The target is a ketosteroid isomerase homolog from Bacteroidota.

Target sequence: MKTKLLTLLTFFSLLSITLTHAQESTLEKDVRELLDQYGSAVGSKSFSKMADCFHDDAMILPEGKPIVKGREEIIESFKWFESLDFAEQFIIEEVITAGEYSIARTRNIGSWKDPKTAESGNFEVKGLLILKPDQNGDLKIYRYMFNNNGK

Starting minibinder: SSRVEAIEEVLEETFEAFVKFLFAEGEEDIEETAELFFEYAKKQVRPQDREVVEKQKEKEMKKLREVLNQ

The predicted pose of the binder on its target:
Amino acid sequence: MKTKLLTLLTFFSLLSITLTHAQESTLEKDVRELLDQYGSAVGSKSFSKMADCFHDDAMILPEGKPIVKGREEIIESFKWFESLDFAEQFIIEEVITAGEYSIARTRNIGSWKDPKTAESGNFEVKGLLILKPDQNGDLKIYRYMFNNNGK
Amino acid sequence: SSRVEAIEEVLEETFEAFVKFLFAEGEEDIEETAELFFEYAKKQVRPQDREVVEKQKEKEMKKLREVLNQ
């Protein structure tokens, strides 16, 4: 019957539209959750939780330093701030999707204080991250490049 | 994750309405027709989320079969 066919087409069209919206409207939220998890781990100096934010074969591309490869080297590369009071917040400025990859451009704002010397400062860096799901479907950092804005 | 929960909610609510329509129309092969809903839904999500759809299908079809057996 033509009325039944039109109703079925309407159900499937609505299903397609609402599923698309659910996926698109939550993408930035998923990226924000991951980056918040990472920032929290940095602030609490939980290096195992920091490692959990990265793929097994992730790479960090720091300004003026060699590329850091894999979770173990990444953890070691962040221990330099272990003795500092350190905080960093990721501000997502742009998210682009390309297949299973998400690309996030960020502005990272933070502060540090050396409790032994009372020296302190603020910093602002721009970051570019490539993100993809792991085997369990959990979004992870695959590549992370950043450089200082001179602040 | 909020993405997974959003997909699950859309599937649950839309499937409930779809099944009510099938019963109201007197559809003879309700279970078979209901499965088409989930085959279509799998094509509308990213490959990484197809398992979410499949798991939701299992939950909803179990409930449907219980209703059909009563």

Nothing here is measured: all structures and effects on binding are computed predictions.

The first design makes the change Y40F, and predicted affinity stays about level. The starting binder has no reliable placement on the target, so there are no old contacts to compare. F40, in binder helix 2, rests against target F12, L15 and S16. The starting sequence remains the baseline.

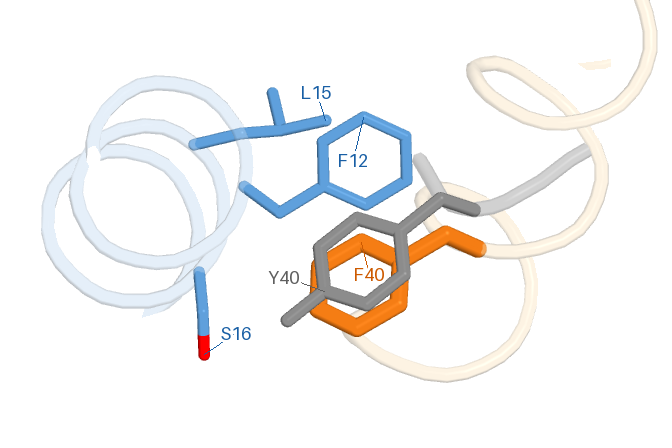
Y40F beside target F12, L15 and S16, with the old side chain gray, the new one orange and target residues blue. These views use one predicted model apiece and draw its polar contacts as dashes; some don't hold up in repeat predictions, and the text doesn't count them.

With L11A, in helix 1, predicted affinity falls. Alanine offers less hydrophobic surface than leucine, but neither version docks convincingly, so contacts cannot explain the loss.

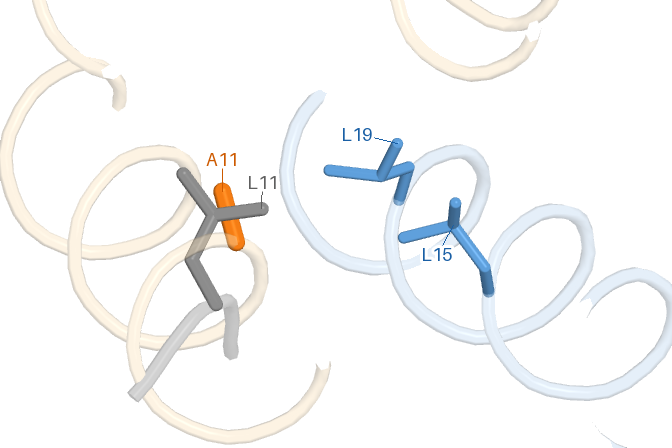
L11A with target L15 and L19.

Combining S2E, I7A, F18E and F21L in helix 1 has a negative predicted effect. Three large hydrophobic side chains shrink or become charged, which may matter, but the binder's position is still uncertain.

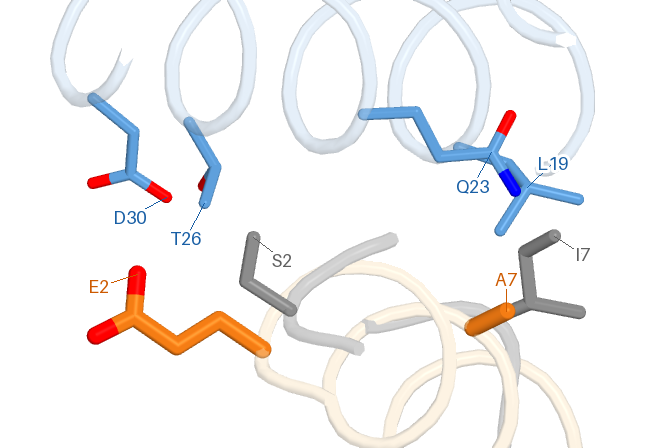
S2E and I7A near target L19, Q23, T26 and D30, with the old binder overlaid on the new pose.

Next come R3H, L11Y and T14I in helix 1 with Y40W in helix 2, and predicted affinity falls. Again there is no trustworthy interface to interpret.

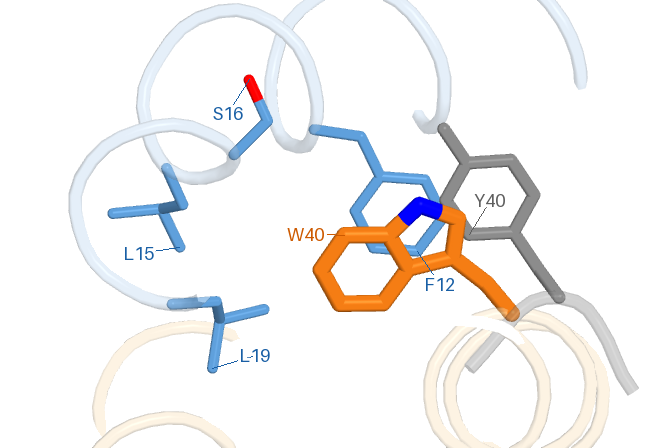
Y40W with target F12, L15, S16 and L19.

Q48F, in helix 3, raises predicted affinity. The binder now takes a defined position, with F48 against target L27, E100, P133 and L139. An aromatic ring probably suits these leucine and proline surfaces better than a polar amide does. This design becomes the baseline.

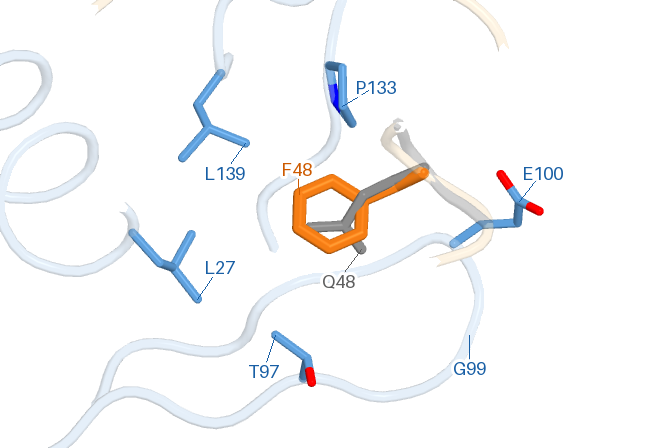
Q48F among target L27, E100, P133 and L139, with the old binder overlaid on the new pose.

For R46Y, in the loop before helix 3, the predicted effect is strongly positive. Both residues touch target Q23 and T97 and hydrogen-bond to Q23 through their backbone. Tyrosine gives up arginine's hydrogen bond to the target Q23 backbone but reaches target L27, suggesting that this spot prefers a ring to a flexible, charged chain. Binder F48 loses target L27 and L139, and binder R3 loses target T26. R46Y is carried forward.

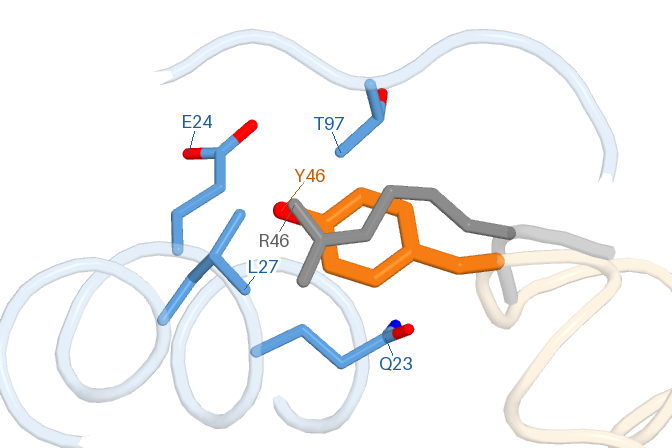
R46Y with target Q23, E24, L27 and T97.

When S2A, V10I, Y40F and V52A are added, predicted affinity rises. In helix 1, A2 loses serine's hydrogen bond to target K29 but keeps its other contacts, while I10 covers target T18 and L19 as valine did. Binder F40 keeps tyrosine's packing without its hydrogen bond to the target F12 backbone, and position 52 makes no lasting contact either way. Binder R3 gains target T26 and L27, while binder A6 and I7 ease away from the target. No single change can take the credit, and all four enter the baseline.

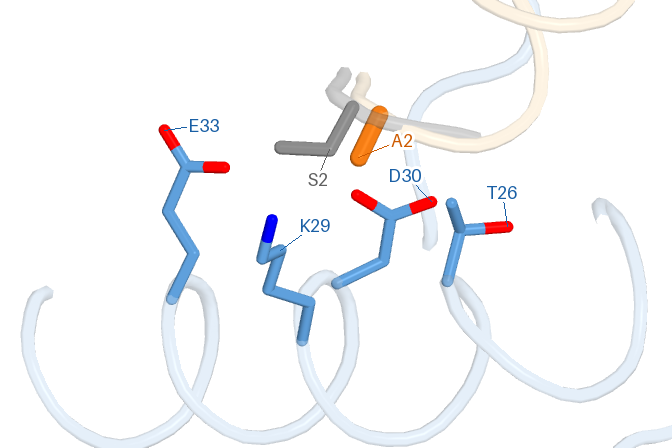
S2A with target T26, K29, D30 and E33.

The loop change E27Y leaves predicted affinity essentially unchanged. A salt bridge to target K4 gives way to tyrosine packing against the same lysine, apparently an even trade. The baseline keeps E27.

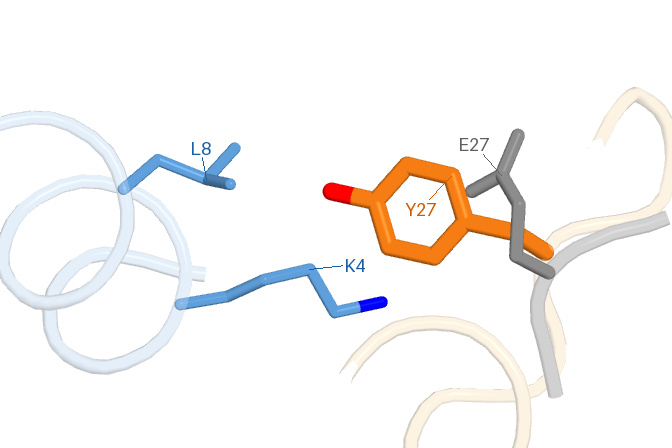
E27Y with target K4 and L8.

Together, A2S, I10V, Y46K and F48Q make predicted affinity fall sharply. The binder no longer has a dependable placement. Removing both the Y46 ring from target Q23, L27 and T97 and the F48 ring from the neighboring patch is a plausible cause, though the helix 1 changes may contribute.

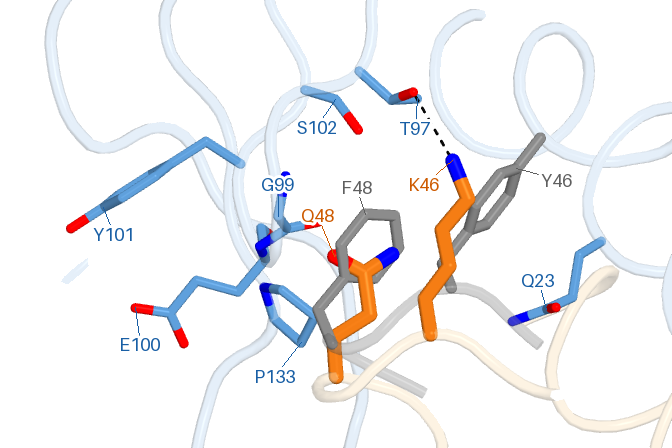
F48Q and Y46K with target Q23, T97, E100, Y101, S102 and P133.

The design with I10V, E25I, P47Q and K55V has a strongly negative predicted effect. V10 still meets target T18 and L19, I25 still meets target K4, and Q47 touches target E100 as well as G99. V55 cannot make lysine's hydrogen bond to the target Q135 backbone, and binder R3, F21 and Q44 each lose some packing. The missing bond, or the loss of proline's rigidity at the start of helix 3, could be responsible.

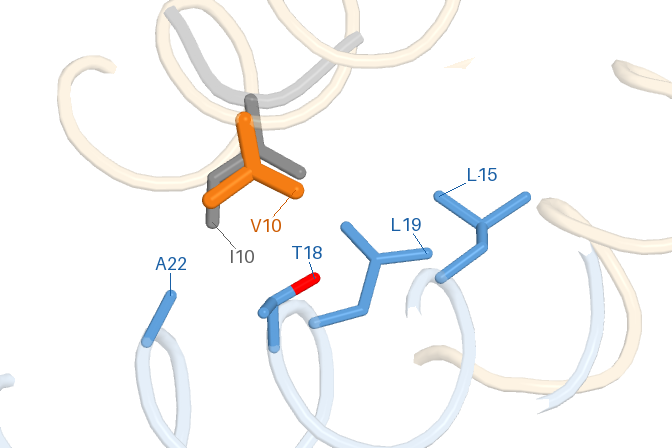
I10V with target L15, T18, L19 and A22.

With S1R, V45I, F48H and D49T, predicted affinity drops steeply. Binder R1 trades a hydrogen bond to target D30 for a salt bridge to target D138, and binder I45 adds target L19. However, where F48 spans target T97, E100, Y101, S102 and P133, histidine retains only P133. Binder T49 also loses aspartate's hydrogen bond to target Q23. The losses seem to outweigh the new contacts.

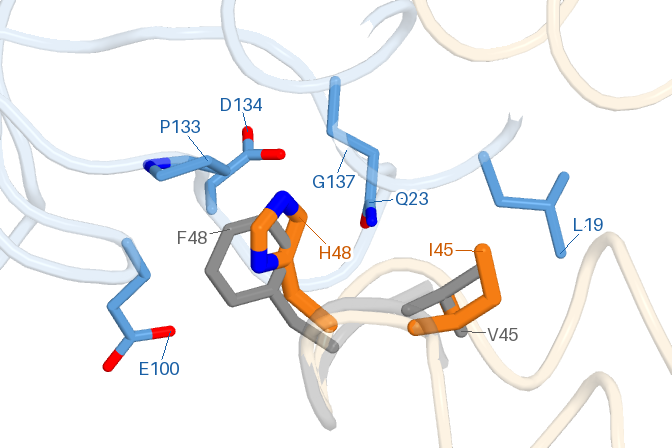
F48H and V45I near target L19, Q23, E100 and P133, with the old binder overlaid on the new pose.

F48S alone has a strongly negative predicted effect. Serine hydrogen-bonds to target E100 and still touches P133, but gives up the rest of the ring's patch. Binder R3 also loses its packing on target T26, L27 and L139. As a single change, this is good evidence that F48 matters, perhaps by holding the start of helix 1 in place as well as filling its own site.

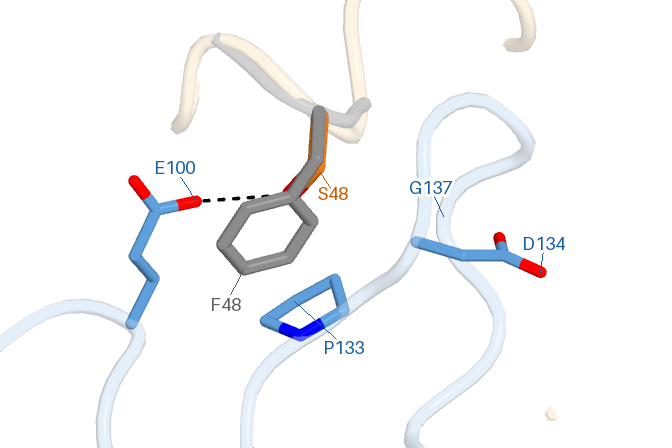
F48S near target E100, P133, D134 and G137, with the old binder overlaid on the new pose.

Making R3S, A6E, Y46K and F48N at once lowers predicted affinity greatly. No clear docking survives. In the baseline, binder R3 lies along target T26, L27 and L139, forms a salt bridge with D30 and hydrogen-bonds to the G137 backbone. Serine has neither the reach nor the charge for that, but both aromatic rings disappear too, so the causes cannot be separated.

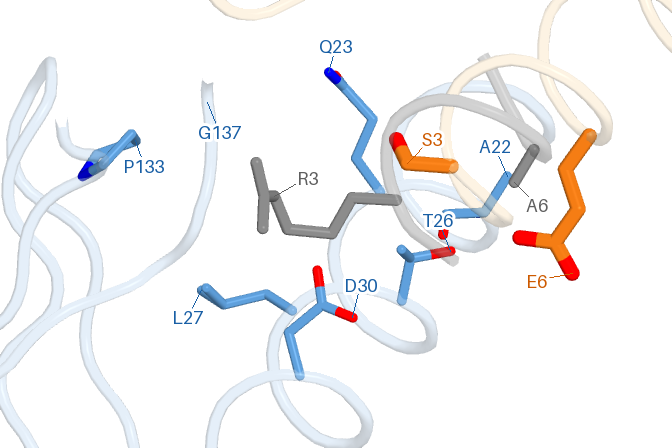
R3S and A6E with target A22, T26, L27, D30 and G137.

For A2S, F21Q, Y46L and P47E, the predicted effect is large and negative. Binder L46 keeps the backbone hydrogen bond to target Q23 but packs against G99 instead of Q23, L27 and T97. Binder Q21 leaves target K4 and L8 for F11, keeping T7, while binder S2 and E47 only graze the target. Leucine may be a poor substitute for the flat ring, although the other changes confound that reading.

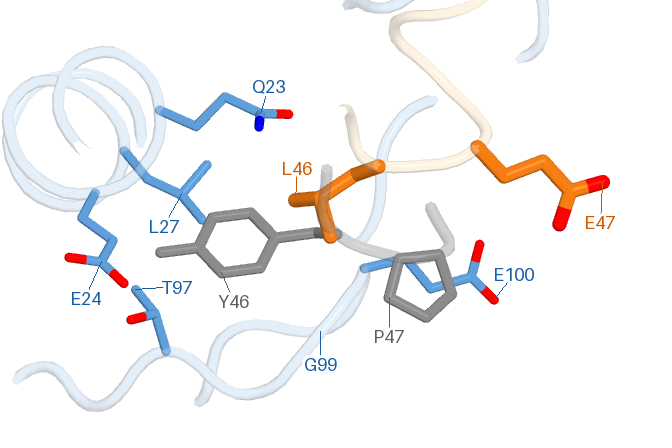
Y46L and P47E with target Q23, L27, T97, G99 and E100.

Under A2R, R3H, I10V and V45A, predicted affinity falls a long way. Binder R2 finds a salt bridge with target E33, but H3 loses arginine's links to target D30, G137 and L139, hydrogen-bonding to T26 instead. The smaller V10 loses target L19, and A45 hardly reaches target Q23. In this combination, an arginine one position earlier does not appear to replace R3.

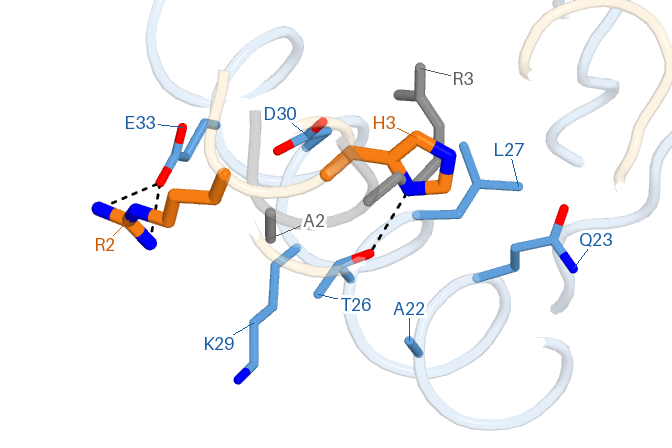
R3H and A2R with target Q23, T26, L27, D30 and E33.

A41R, in helix 2, sends predicted affinity sharply down. Alanine just brushes target L19, whereas arginine contacts target L15 and L19 and hydrogen-bonds to the L15 backbone. Meanwhile, binder L11 loses target L19, and binder R3 loses target T26 and L27. A long, charged side chain probably crowds this hydrophobic seam and shifts the binder, despite making more contacts itself.

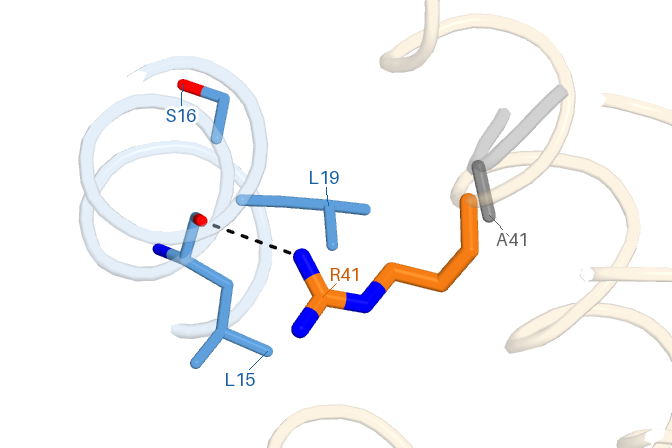
A41R with target L15, S16 and L19.

The predicted effect of I10L is negative. Both isomers lie against target T18 and L19, and binder I7 even gains target Q23, so the contacts do not explain the drop. Isoleucine's branching may simply fit better.

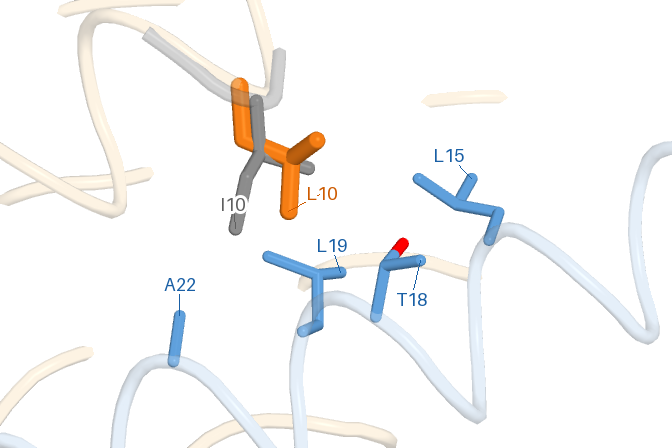
I10L with target L15, T18, L19 and A22.

With R3F, I10E, F18A and A41L, predicted affinity falls heavily. The binder cannot be placed with any certainty. These changes remove the charge that pairs with target D30, put an acid where I10 meets target T18 and L19, take a ring off target F11 and F12, and enlarge position 41. Any of them could contribute.

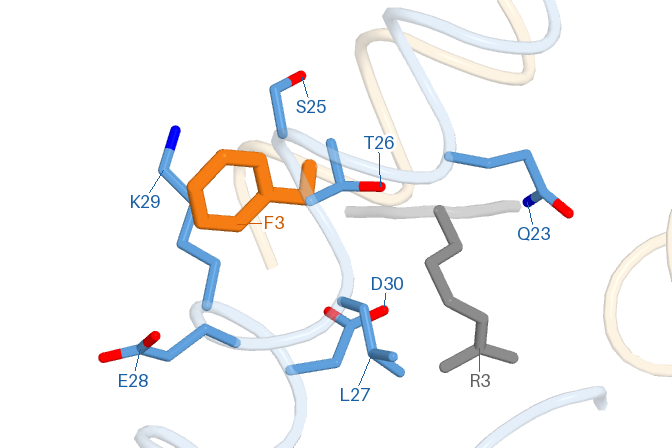
R3F near target T26, L27, K29 and D30, with the variant overlaid on the earlier design's pose.

The best design overall carries S2A, V10I, Y40F, R46Y, Q48F and V52A. Its predicted affinity is far above that of the start, and its interface is modelled with confidence.

Final sequence: SARVEAIEEILEETFEAFVKFLFAEGEEDIEETAELFFEFAKKQVYPFDREAVEKQKEKEMKKLREVLNQ

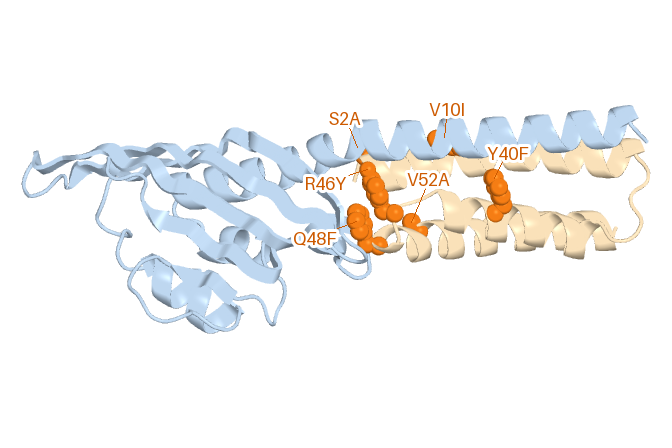
The final complex, with the target pale blue, the binder pale orange and side chains that differ from the start as orange spheres.

The predictions most clearly favor aromatic rings at binder positions 46 and 48: tyrosine against target Q23, L27 and T97, and phenylalanine across target T97, E100, Y101, S102 and P133. Single changes also support a small residue at binder position 41 and isoleucine over leucine at 10.

With less direct evidence, they favor arginine at binder position 3 to pair with target D30, and a hydrophobic face of binder L11, F18, F21, F37 and F40 along the target helix from K4 to L19. Binder D49 and K55 add hydrogen bonds to target Q23 and Q135, respectively, while binder position 27 accepts glutamate or tyrosine.

They disfavor small or polar residues at 48, a bulky charged residue at 41, and combinations that remove R3 or Y46. On this target, a new hydrogen bond or salt bridge is not expected to make up for lost packing.